Designing a nanobody against a Pontibacter quinol monooxygenase

The target is a putative quinol monooxygenase from Pontibacter, possibly just one domain of it. The site spans a strand near its C-terminus, the loop leading into that strand and the neighbouring helices.

Target sequence: MLYIIGIIKIQSEAIETLLALFEPLVSATRLEPGCHRYEVHRTTSDPAVFIMMEEFQSEEDFQAHSQSEHFQKFASSIQPLLAEPLQIYITQQIF

Starting nanobody: DVQLVESGGGLVQPGGSLRLSCAASESIPDSNPMAWYRQGPGEQRELVAVILNRGFKIYADSVKGRFTISRDNAKNMVYLLMSNLRPEDTAVYYCNRWLYGPWGQGTQVTVSS

Every structure and outcome described here is computed, not measured. Residues are numbered sequentially along each chain, without an antibody scheme. Each mutant makes one replacement in the current lead, the best binder so far, which at first is the starting nanobody.

Problem: How does Y100->E, in CDR3, affect the predicted favourability of binding?

Solution: It goes down, so Y100 stays. The tyrosine lies against target E84 and P85. Glutamate keeps P85 and hydrogen-bonds through its backbone to target Q79, but loses E84, whose like charge may repel it.

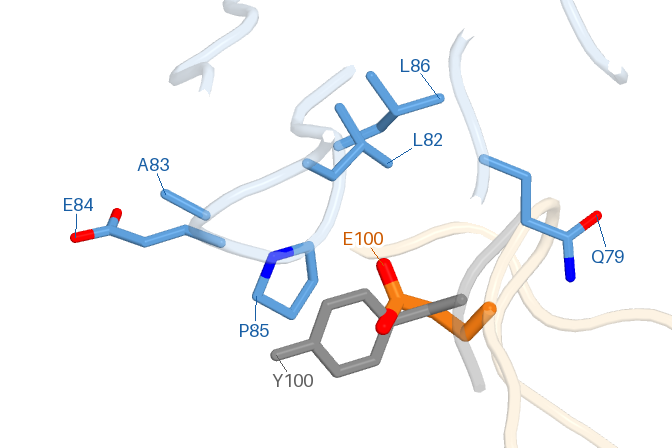
Y100->E near target Q79, E84 and P85, with the old side chain gray, the new one orange and target residues blue. These views use one predicted model apiece and draw its polar contacts as dashes; the description keeps to bonds found in a majority of the models.

Problem: If the binder carried I58->R, in CDR2, would its predicted binding get stronger?

Solution: No, it would be expected to weaken greatly, and I58 is kept. Isoleucine only grazes target Q63, S66 and Q67, while arginine rests against Q67. That added contact does not explain the loss, though a long, charged side chain may fit poorly beside this helix.

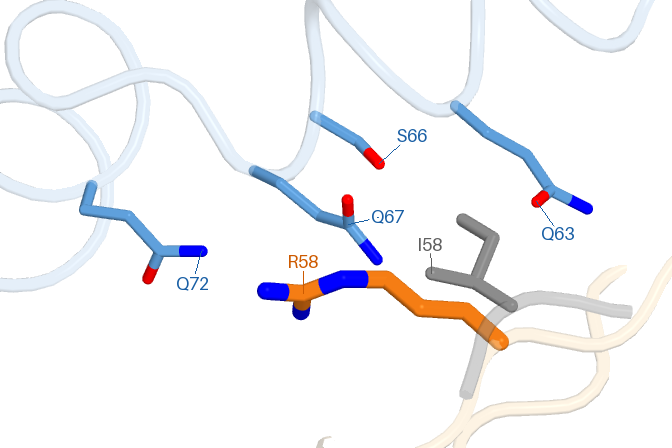
I58->R beside target Q63, S66 and Q67.

Problem: Is modelled binding worse or better with F56->H, in CDR2?

Solution: Neither; it is about unchanged, and F56 remains. Phenylalanine contacts target E59, F62, Q63 and I90. Histidine keeps E59 and I90 and adds a hydrogen bond to E59, which may offset the lost packing.

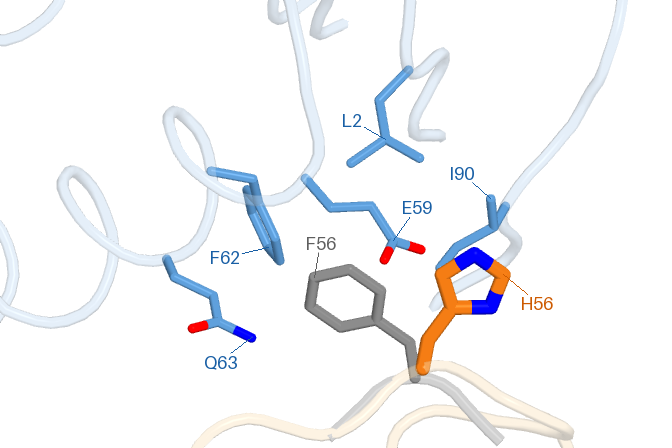
F56->H among target E59, F62, Q63 and I90.

Problem: Would R97->N, in CDR3, compromise the binder's predicted hold?

Solution: Unlikely; the modelled hold stays about the same, and the mutant is set aside. Both side chains meet target P85, so the charge seems dispensable. Elsewhere, binder P33 reaches target L86, and binder K64 and G101 gain hydrogen bonds to target Q63 and Q79 respectively, while binder Y59 loses its bond to target Q67.

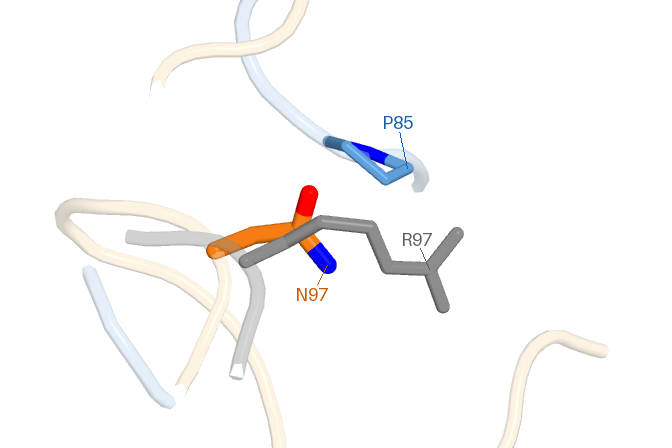
R97->N next to target P85.

Problem: What does G101->S, in CDR3, do to the computed favourability of binding?

Solution: It goes up, and this mutant becomes the current lead. Glycine only brushes target Q79, and serine brushes both Q79 and P80. Such light contacts hardly explain the gain. Serine may steady the loop, being less flexible than glycine, or offer a useful hydroxyl.

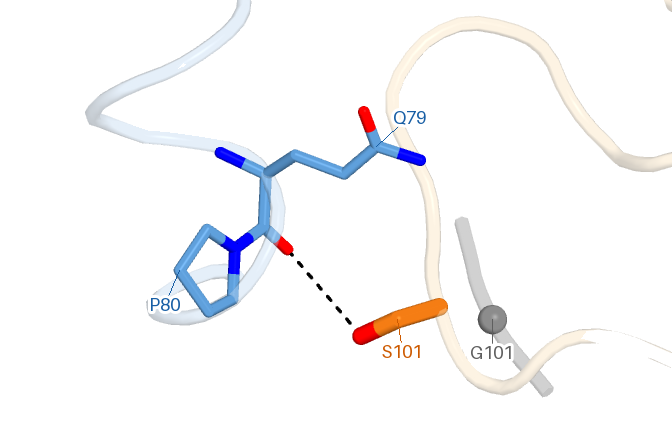
G101->S beside target Q79 and P80.

Problem: With G55->D in CDR2, would predicted binding get stronger?

Solution: No, it would stay about the same, so the current lead is unchanged. Neither residue makes a lasting contact with the target. Binder S31 picks up a contact with target Q87, without evident benefit.

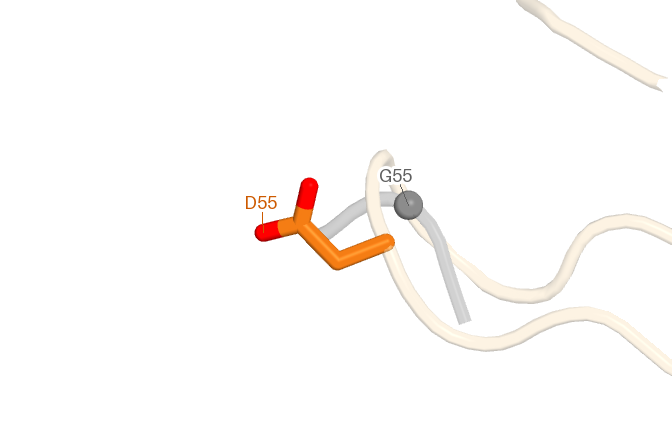
G55->D, with no target residue close enough to draw.

Problem: Does S31->M, in CDR1, make modelled binding worse or better?

Solution: Neither, and S31 stays. Both residues touch target Y89 and form a backbone-to-backbone hydrogen bond with target I88, which needs no particular side chain. Methionine also reaches target Q87, and binder N53 settles against target I90, to little effect.

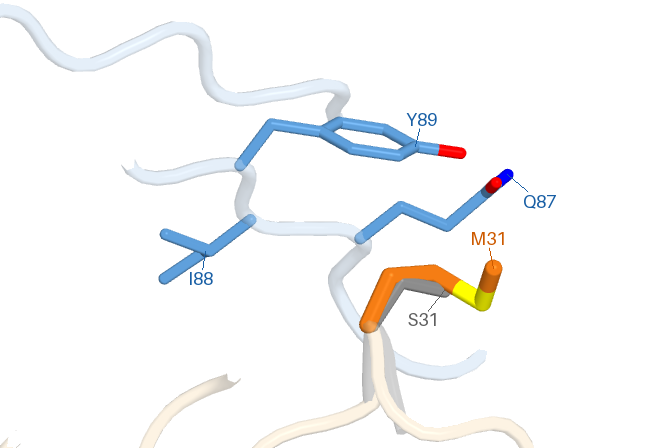
S31->M along target Q87, I88 and Y89.

Problem: Is R97->F, in CDR3, likely to compromise the predicted hold on the target?

Solution: No; the hold is expected to tighten, and F97 joins S101 in the current lead. The partner is still target P85. Aromatic faces stack well on proline rings, which may be why phenylalanine improves on arginine where asparagine does not.

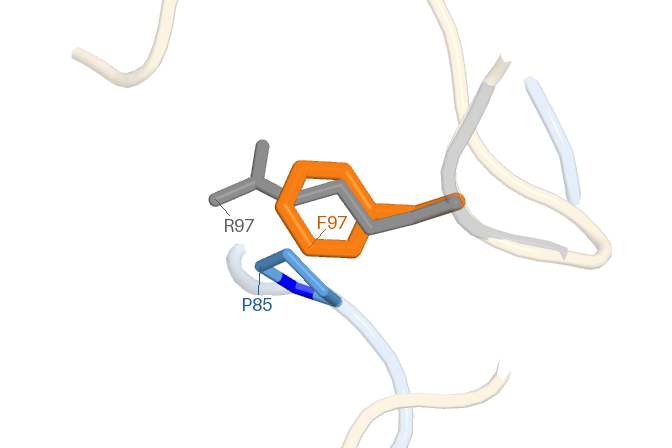
R97->F next to target P85.

Problem: How is the predicted favourability of binding affected by P33->A, in CDR1?

Solution: It is essentially unaffected, and P33 is retained. Proline sits against target I88, whereas alanine only skims L86 and I88. Target I90 also loses its contact with binder L52 and its backbone hydrogen bond with binder N53, yet these losses appear tolerable.

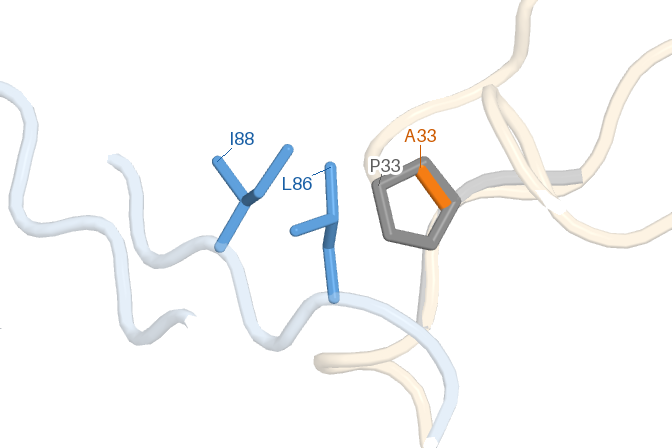
P33->A near target L86 and I88.

Problem: If the binder carried S101->A, in CDR3, would modelled binding strengthen?

Solution: No, the prediction is far worse, so S101 stays. In the current lead, serine hydrogen-bonds to the backbone of target Q79. Alanine lacks the hydroxyl, and the mutant cannot be placed reliably on the target. Glycine lacks it too, yet gives a defined complex, so perhaps this position needs either serine's polarity or glycine's flexibility.

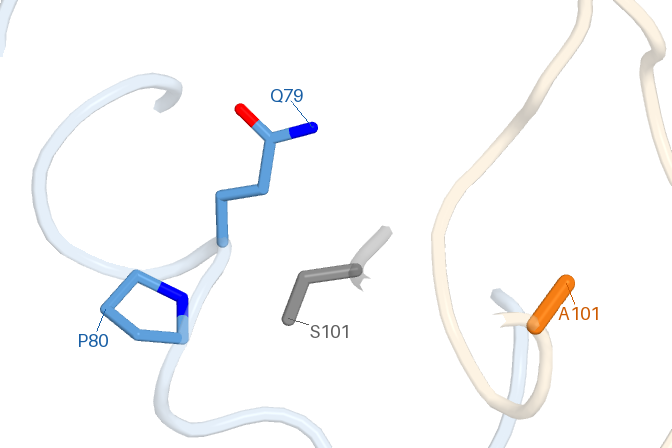
S101->A, laid onto the current lead's pose, beside target Q79 and P80.

Problem: Is computed binding worse or better with F56->I, in CDR2?

Solution: Neither; it is much the same, and F56 is kept. Isoleucine retains target E59 and I90 but gives up F62. Neighbours may compensate, as binder L52 reaches target F62 and binder N53 and R54 meet target I90. Binder S101 loses its hydrogen bond to target Q79, suggesting that this bond alone does not account for serine's value.

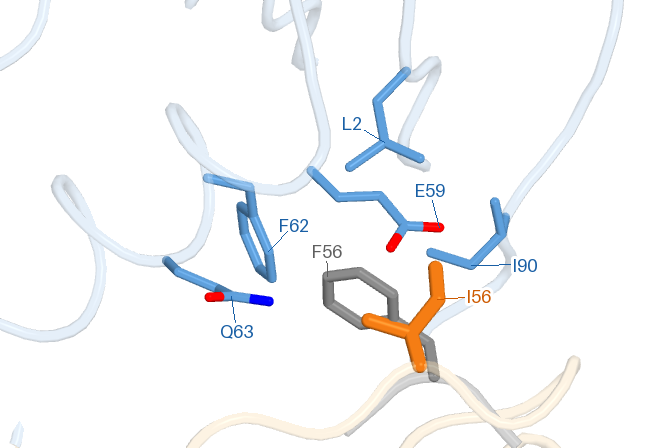
F56->I among target E59, F62 and I90.

Problem: Would N32->D, in CDR1, compromise the binder's modelled hold?

Solution: Yes, severely in the prediction, and N32 remains. Asparagine hydrogen-bonds to the backbone of target L86, while the aspartate mutant finds no dependable binding position. The amide probably donates to a backbone carbonyl. Aspartate has nearly the same shape but cannot donate, and would point a negative charge at that oxygen.

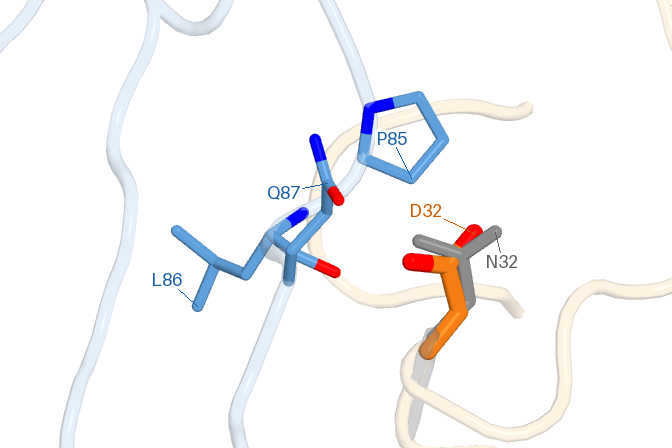
N32->D, laid onto the current lead's pose, near target P85, L86 and Q87.

Problem: How does the computed favourability of binding respond to L52->R, in CDR2?

Solution: It falls, so L52 stays. Leucine lies against target I90. Arginine contacts both I88 and I90 and hydrogen-bonds to the I88 backbone, but binder N53 loses its bond to target I90 and binder F56 parts from target E59. Placing a charge against these hydrophobic side chains may cost more than the new bond returns.

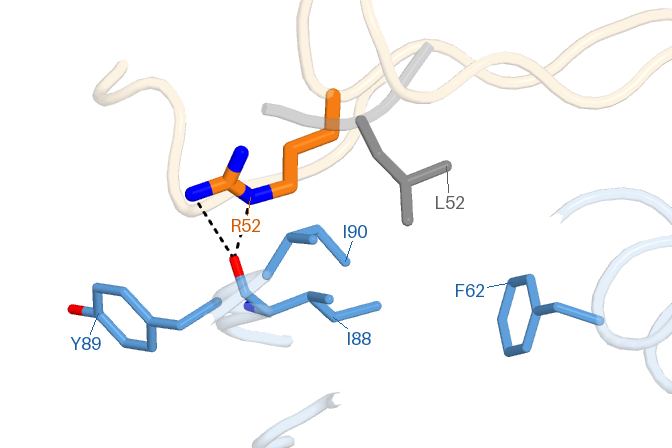
L52->R near target F62, I88 and I90.

Problem: If the current lead, now carrying F97, took G55->D, would predicted binding get stronger?

Solution: Yes, it would, and D55 is carried forward. Glycine has no lasting target contact, aspartate only grazes target E59, and binder N53 loses its hydrogen bond to the backbone of target I90. These contacts do not explain the gain. The same replacement is neutral before F97 arrives, so its effect may depend on the background or reflect variation between predictions.

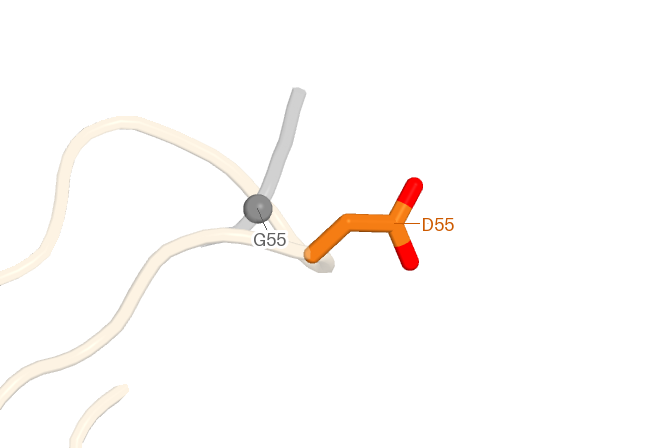
G55->D, with no target residue near enough to be shown.

Problem: Is predicted binding worse or better with L52->F, in CDR2?

Solution: Neither, and the current lead keeps L52. Phenylalanine preserves the contacts with target I88 and I90 and adds F62. Binder I58 and L99 gain contacts with target Q63 and F71 respectively, while binder K57 loses its backbone hydrogen bond to Q63. Since a bulky ring is tolerated, arginine's trouble here is more plausibly charge than size.

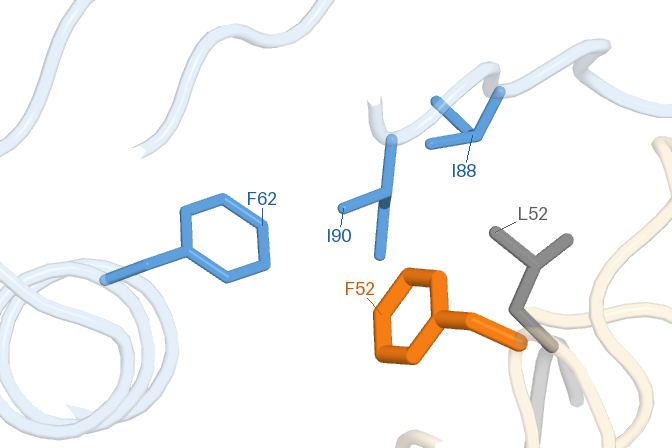
L52->F near target F62, I88 and I90.

Problem: With D55 in place, would N32->D compromise the predicted hold?

Solution: Yes, again by a wide margin, and N32 is kept. The lead's asparagine still bonds to the backbone of target L86, and aspartate again leaves no trustworthy model of the complex. The repeat supports the inference that a hydrogen-bond donor is needed here.

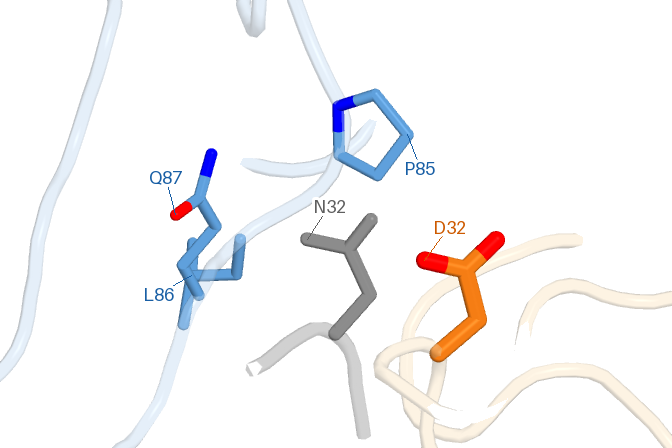
N32->D near target P85, L86 and Q87.

The best design overall carries G55->D, R97->F and G101->S, and is predicted to bind far better than the starting nanobody.

Final sequence: DVQLVESGGGLVQPGGSLRLSCAASESIPDSNPMAWYRQGPGEQRELVAVILNRDFKIYADSVKGRFTISRDNAKNMVYLLMSNLRPEDTAVYYCNFWLYSPWGQGTQVTVSS

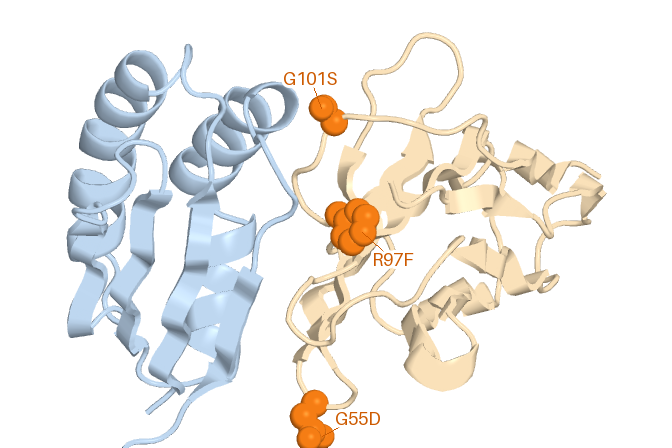
The final complex, with the target pale blue, the binder pale orange and side chains that differ from the start as orange spheres.

The predictions favor a binder that hydrogen-bonds to the target's backbone and covers the hydrophobic side chains nearby. In CDR1, that means a neutral amide at position 32 for target L86, while position 31 bonds to target I88 through its backbone and accepts serine or methionine. In CDR2, leucine or phenylalanine at 52 suits target I88 and I90, and position 56 accepts phenylalanine, histidine or isoleucine. Aspartate at 55 helps in the final background, for unclear reasons.

In CDR3, they favor aromatic rings at 97 and 100 around target P85, and serine at 101 beside target Q79. Binder W98 covers target F71 and I88, and binder L99 covers target A75 and L86, though no mutant tests either. The replacements to avoid are aspartate at 32, glutamate at 100, arginine at 52 or 58, and alanine at 101. Extra contacts alone do not reliably improve predicted binding; the chemistry of each side chain appears to matter more.